# Nanobody design against a bacterial RidA family protein

An exposed tyrosine marked this site on a bacterial RidA family protein, and in the starting model the nanobody's framework, CDR2 and CDR3 all met at that residue. The structures here were predicted, and every effect on binding was a computed judgment of the modelled interface rather than a measurement.

Target sequence: MTERINISSGSPYEATVGYSRAVKVGSQVFVAGTTAPGVDAEEQAREIFERIGAGLEQAGASLSDVVRTRVFLVDIERDFDAVGAVHGEVFGEIRPACAFIGTAGLVAKDLLLEVEVDAIISE

Starting nanobody: QVQLVESGGGLVQAGGSLRLSCAVSGRTDDDDDYGWFRQAPGKEREFVATILYIGGLPLYADSVKGRFTISRDTAKNMVFLQMNSLKIEDTALYYCAVITKIIFDDPDPAKYVDYWGQGTQVTVSS

Residues were numbered sequentially along each chain, without an antibody numbering scheme. At the start, the target tyrosine, Y13, was surrounded by binder F47, L59, I102, F104 and P109. Binder D105 paired with target R21 and R51, while binder D31 and D32 paired with target K109. Each candidate was made from the best design so far, called the template, and all changes were in the binder.

1. P107R in CDR3 was computed to be unfavorable. The proline had rested against target G10, and with arginine the nanobody could not be placed reliably. A compact, rigid ring probably suited the close approach to a glycine better than a long, charged side chain did. The starting design remained the template.

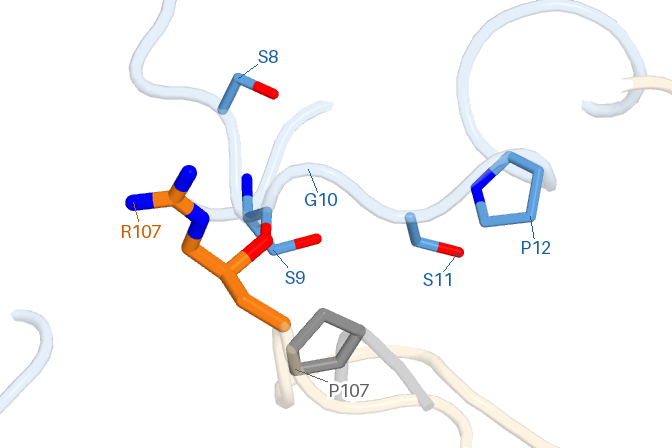
P107R beside target S8 to P12, with the old side chain in gray, the new one in orange and target residues in blue. These views use one predicted model apiece and draw its polar contacts as dashes; the text counts only contacts that most of the models share.

2. I103A and F104I, made together in CDR3, scored below the template. Binder I103 had touched target T35 and A36. Binder F104 had lain against target Y13, Y19 and V107, with backbone hydrogen bonds to S9, S11 and Y19. The candidate's binding mode was uncertain. Lost hydrophobic bulk was a plausible cause, though the two changes could not be judged separately, and neither was kept.

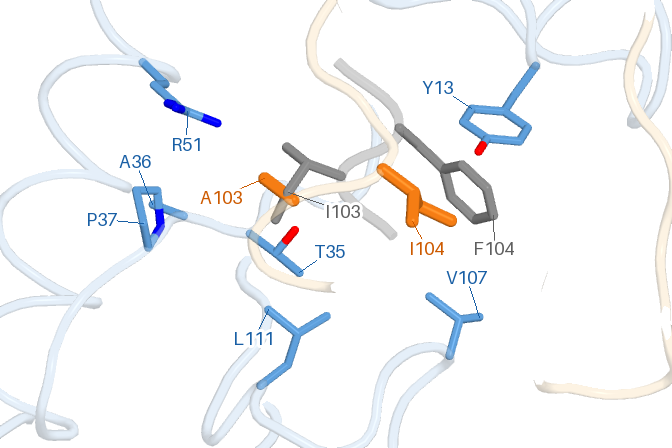
I103A and F104I among target Y13, T35, A36 and V107.

3. With D105G in CDR3, predicted affinity decreased. The aspartate had formed salt bridges with target R21 and R51, and glycine gave no dependable model of the complex. Removing the side chain may have left a gap and loosened the loop. The template was unchanged.

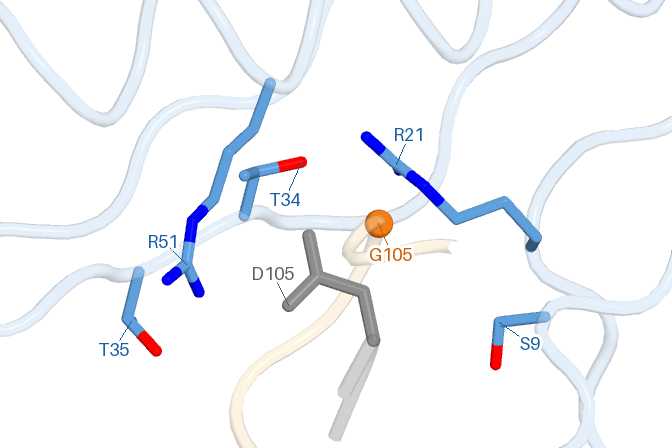
D105G near target S9, R21, T34, T35 and R51.

4. D105H, at the same position, scored above the template. Histidine gave up the salt bridges but stayed against target R21, reached Y19 and A32, and hydrogen-bonded to the backbone of G33. Binder I103 meanwhile lost contact with target T35. A negative charge thus appeared dispensable here, with packing and a neutral hydrogen bond able to replace it. D105H was carried forward.

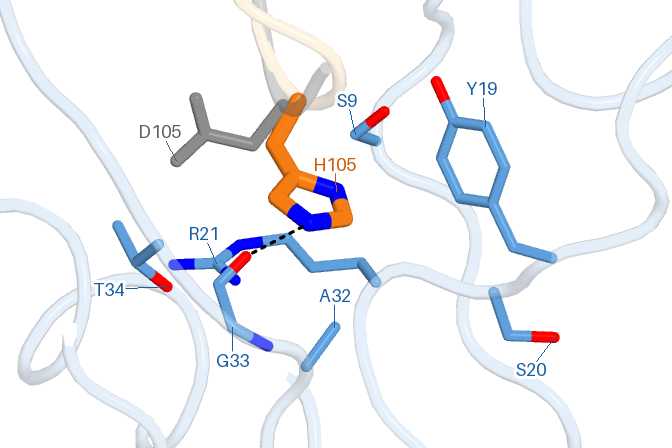
D105H with target Y19, R21, A32 and G33.

5. T100K in CDR3 made the nanobody less likely to bind, by the model. The threonine had no steady contact with the target, and the lysine version could not be positioned with confidence, so contacts did not explain the drop. The change was set aside.

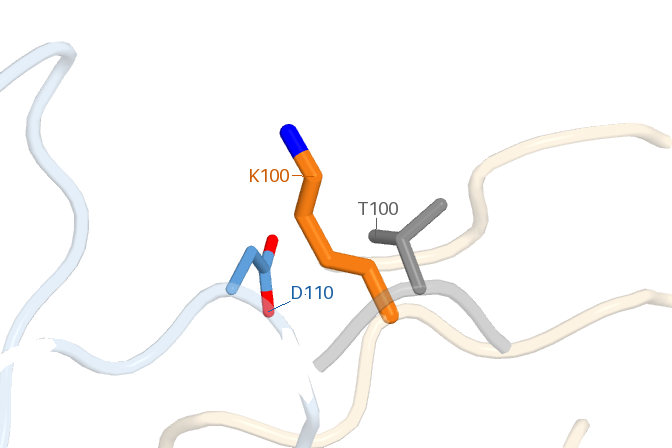
T100K and target D110.

6. Predicted affinity decreased sharply with the CDR3 pair P109V and Y112P. In the template, binder P109 sat against target P12 and Y13, and binder Y112 hydrogen-bonded to target R51. No trustworthy arrangement emerged for the candidate. Proline could not supply that hydrogen bond, and removing one proline while adding another may have reshaped the loop. Both changes were dropped.

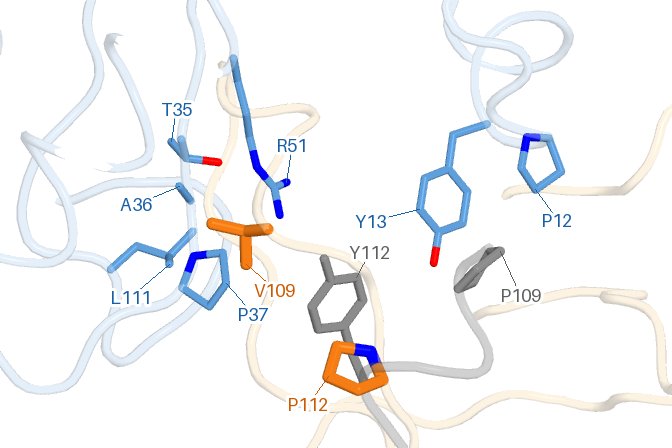
P109V and Y112P, laid onto the template's pose, with target P12, Y13, P37 and R51.

7. H105F with P107Y scored far below the template and was discarded. Binder H105 had bonded to the backbone of target G33, and binder P107 had touched target G10. Where the new rings sat was unresolved. Phenylalanine lacked histidine's polar atoms and tyrosine was much bulkier than proline, so either could have spoiled the fit.

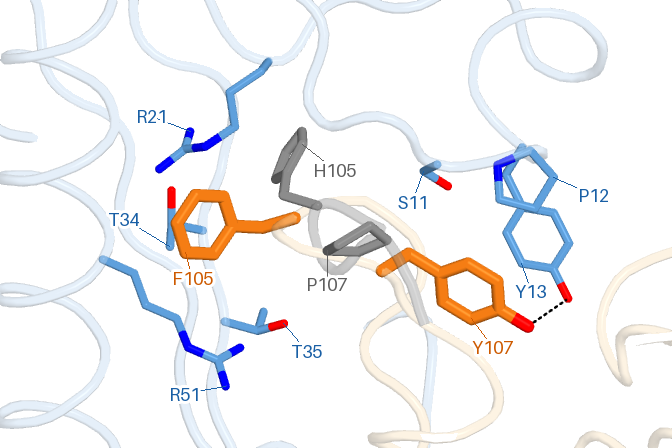
H105F and P107Y near target S11, P12, Y13, R21 and R51.

8. D31N in CDR1, combined with P107M, was computed to be strongly unfavorable. The pair removed a charge that had bridged to target K109 and the ring that had met target G10, and the predicted complex was unreliable. This was another poor result without binder P107, though D31N may have contributed. Neither change was retained.

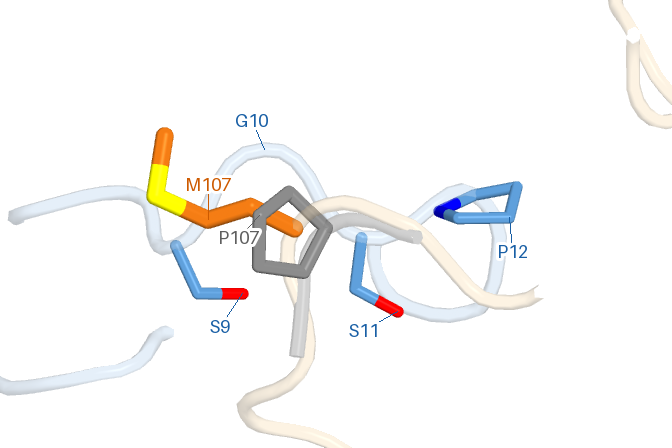
P107M beside target S9, G10, S11 and P12.

9. K101R in CDR3 left predicted affinity about the same. Arginine lay against target P37 and L111, as lysine had. Binder T100 and I103 picked up contacts with target K109 and T35, respectively, while binder D31 stopped packing against K109. One long, positive side chain seemed to serve as well as the other, and the template kept lysine.

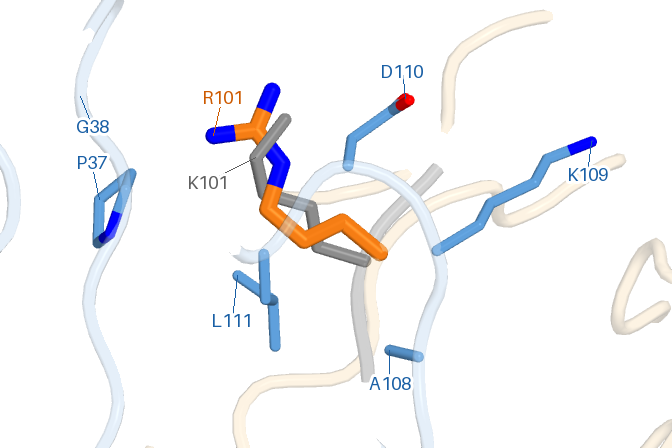
K101R with target P37, G38, K109, D110 and L111.

10. Predicted affinity increased with L59F in CDR2. Phenylalanine preserved leucine's contacts with target Y13 and T16 and extended to V17, although the backbone hydrogen bond from binder Y60 to target T16 disappeared. The broader ring probably covered this largely nonpolar patch more fully. L59F joined the template.

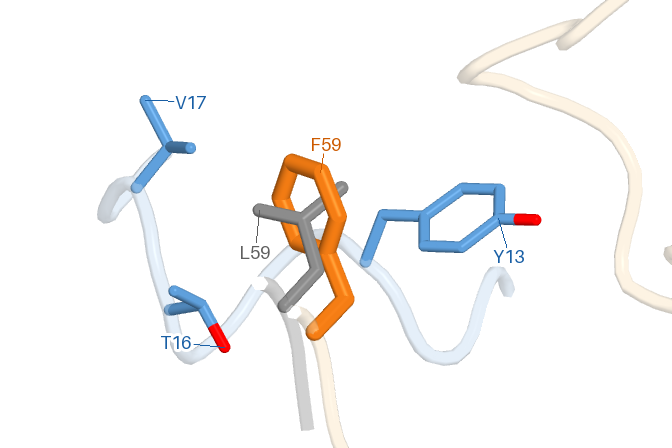
L59F against target Y13, T16 and V17.

11. K101Y was computed to be favorable. Tyrosine still touched target P37 and L111, and it added contact with D110 and a hydrogen bond to the backbone of G38. Next to it, binder I102 gained contact with target A108. Since lysine and arginine had been equivalent, the likely advantage was a flat ring between nonpolar side chains, tipped with a hydroxyl able to reach the backbone. This candidate became the template.

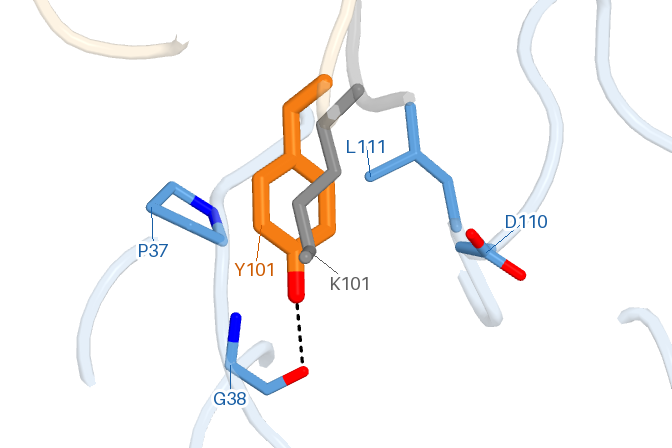
K101Y among target P37, G38, D110 and L111.

12. I54L in CDR2 scored level with the template. Both isomers leaned on target V107 and no other contact shifted, suggesting that this hydrophobic contact was insensitive to where the side chain branched. Isoleucine stayed.

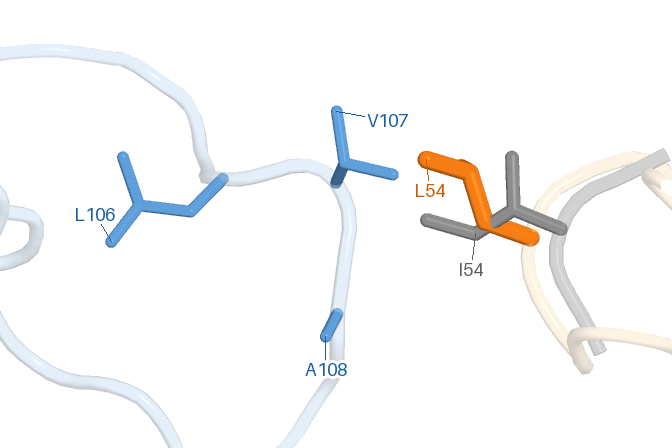
I54L beside target L106, V107 and A108.

13. L57F in CDR2 and T100K in CDR3 together made the nanobody more likely to bind, by the model. Binder L57 had made no lasting contact, whereas F57 reached target T16 and V17, the patch also covered by binder F59. Position 100 only grazed target K109 and D110, before and after. The new aromatic contact was the likelier explanation, especially as T100K alone had been unfavorable on an earlier template, but L57F was never tested by itself. Both changes were carried forward.

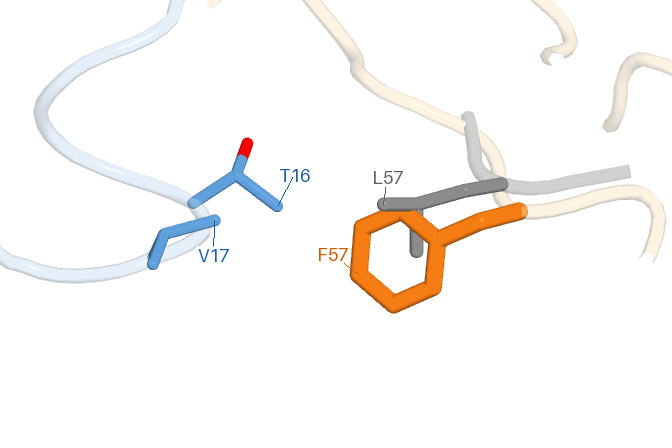
L57F with target T16 and V17.

14. I103F with P107T scored below the template. Phenylalanine kept isoleucine's contacts with target A36 and L111 and added T35 and P37, while threonine still met G10. Binder H105 gained a backbone hydrogen bond to target S9, and binder R27 no longer sat near the like charge of target K109. However, binder Y101 lost target P37, and binder D32 lost its salt bridge to K109. The larger ring may have displaced its neighbor, or the loop may have missed proline's stiffness. The pair was not adopted.

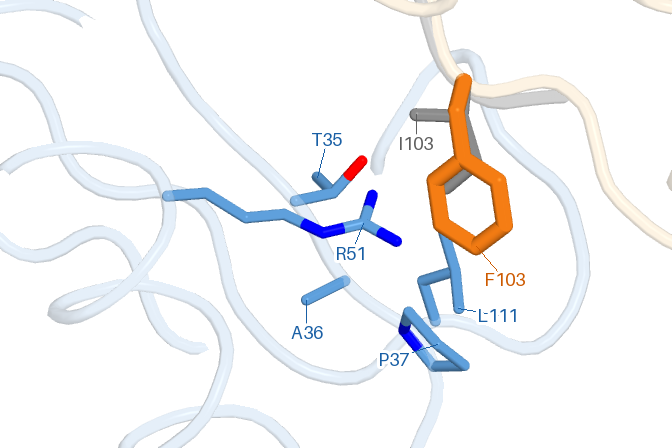
I103F among target T35, A36, P37, R51 and L111.

15. H105T made no appreciable difference to predicted affinity. Threonine retained contact with target R21 but not with Y19, A32 or G33. New interactions elsewhere may have compensated: binder K100 formed a salt bridge with target D110, binder I103 touched target T35, and binder F104 made a backbone hydrogen bond to target S9. A smaller polar residue therefore seemed acceptable, though histidine remained in the template.

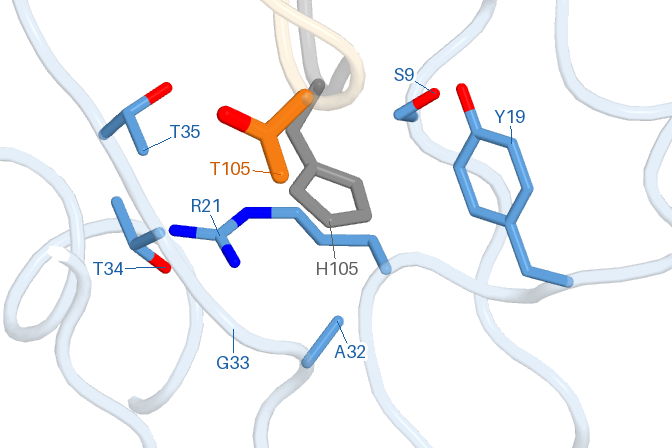
H105T near target S9, Y19, R21, A32 and G33.

16. D31F in CDR1 was computed to be roughly neutral. The aspartate had rested against target K109, which phenylalanine only brushed. Binder R27 also ceased to lie close to that lysine, so relief of repulsion may have offset the reduced contact, or the position may simply have mattered little. The template kept D31.

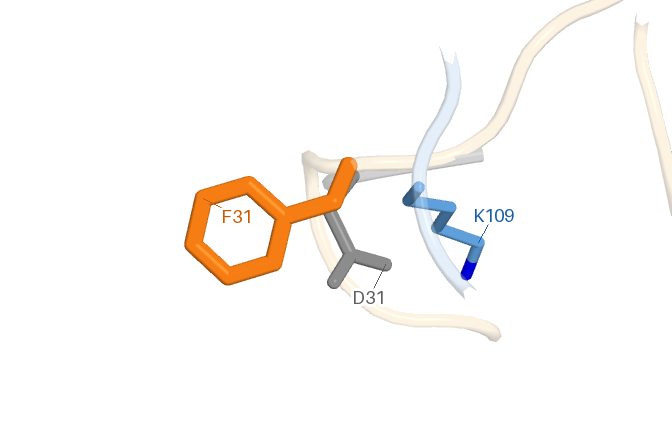
D31F and target K109.

17. Y53H and G56D, both in CDR2, increased predicted affinity. Neither original residue had engaged the target steadily. Afterwards, binder H53 just skimmed target V107, and binder D56 still had no consistent partner. The main differences lay elsewhere: binder D29 and K100 formed salt bridges with target K109 and D110, respectively, binder I102 exchanged target Y13 for V107, and binder I103 lost target L111. The benefit was probably indirect, through loop positioning, and could not be assigned to either change. Both entered the template.

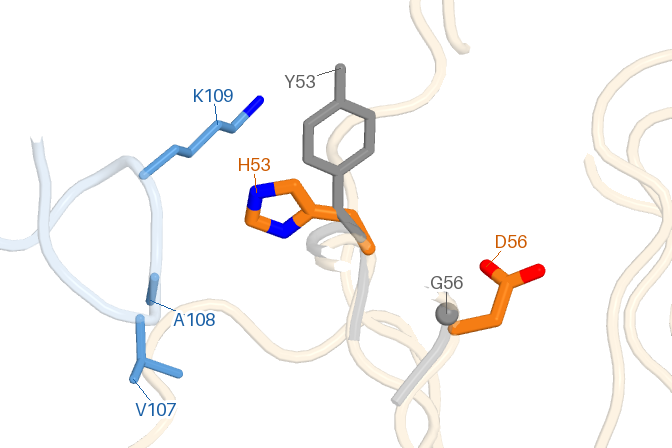
Y53H and G56D with target V107, A108 and K109.

18. Y101W with I103W scored far below the template. Binder W101 spread over target T35, A36, P37, R51 and L111, but lacked tyrosine's contact with D110 and its hydrogen bond to G38. Binder W103 met target T34 and R51 instead of A36. Binder I102 also lost target V107 and A108, and binder Y112 lost target P37. Two tryptophans so close together probably crowded CDR3 out of its earlier fit, and neither was kept.

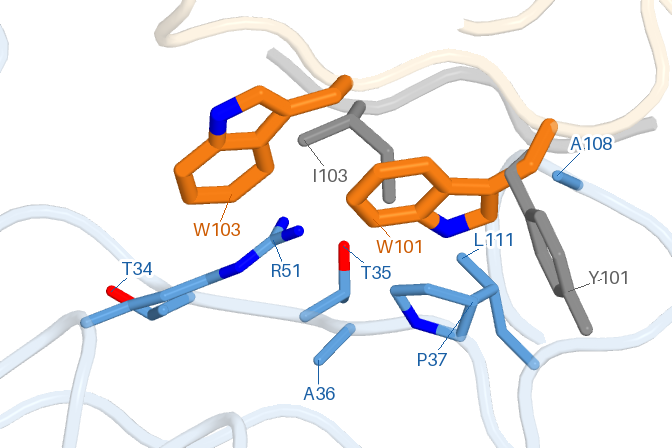
Y101W and I103W among target T34, T35, A36, P37, R51 and L111.

The best design overall was candidate 17, which scored far above the starting nanobody and had a confidently predicted interface. It carried Y53H, G56D, L57F, L59F, T100K, K101Y and D105H.

Final nanobody: QVQLVESGGGLVQAGGSLRLSCAVSGRTDDDDDYGWFRQAPGKEREFVATILHIGDFPFYADSVKGRFTISRDTAKNMVFLQMNSLKIEDTALYYCAVIKYIIFHDPDPAKYVDYWGQGTQVTVSS

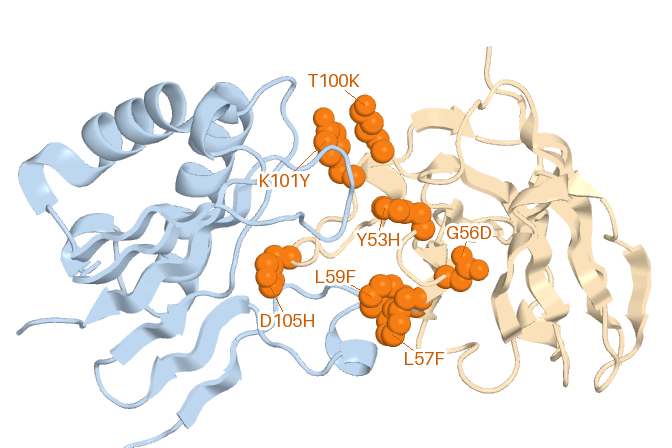
The whole final complex, with the target in pale blue, the binder in pale orange and the side chains that differ from the start as orange spheres.

The predictions favored an interface built around CDR3. At binder position 101 they preferred tyrosine to a positive side chain, with its ring against target P37 and L111 and a hydrogen bond to G38. At binder position 105, beside target R21, they preferred a polar residue without negative charge, either histidine or threonine. Binder I102, I103 and F104 supplied hydrophobic contact with target Y13, Y19, A36, V107 and A108, while binder P107 and P109 fitted against the target stretch from G10 to Y13. Of those five binder residues, only P107 was changed in isolation.

Outside CDR3, the predictions favored aromatic cover over target Y13, T16 and V17, from phenylalanine at binder position 59 and probably 57. Either isoleucine or leucine served at binder position 54, against target V107. Acidic CDR1 residues surrounded target K109 in the best model, although binder D31 was replaceable. The changes to avoid, by these predictions, were glycine at binder position 105, replacement of P107, and the paired changes that shrank 103 and 104, put tryptophan at 101 and 103, or replaced P109 and Y112.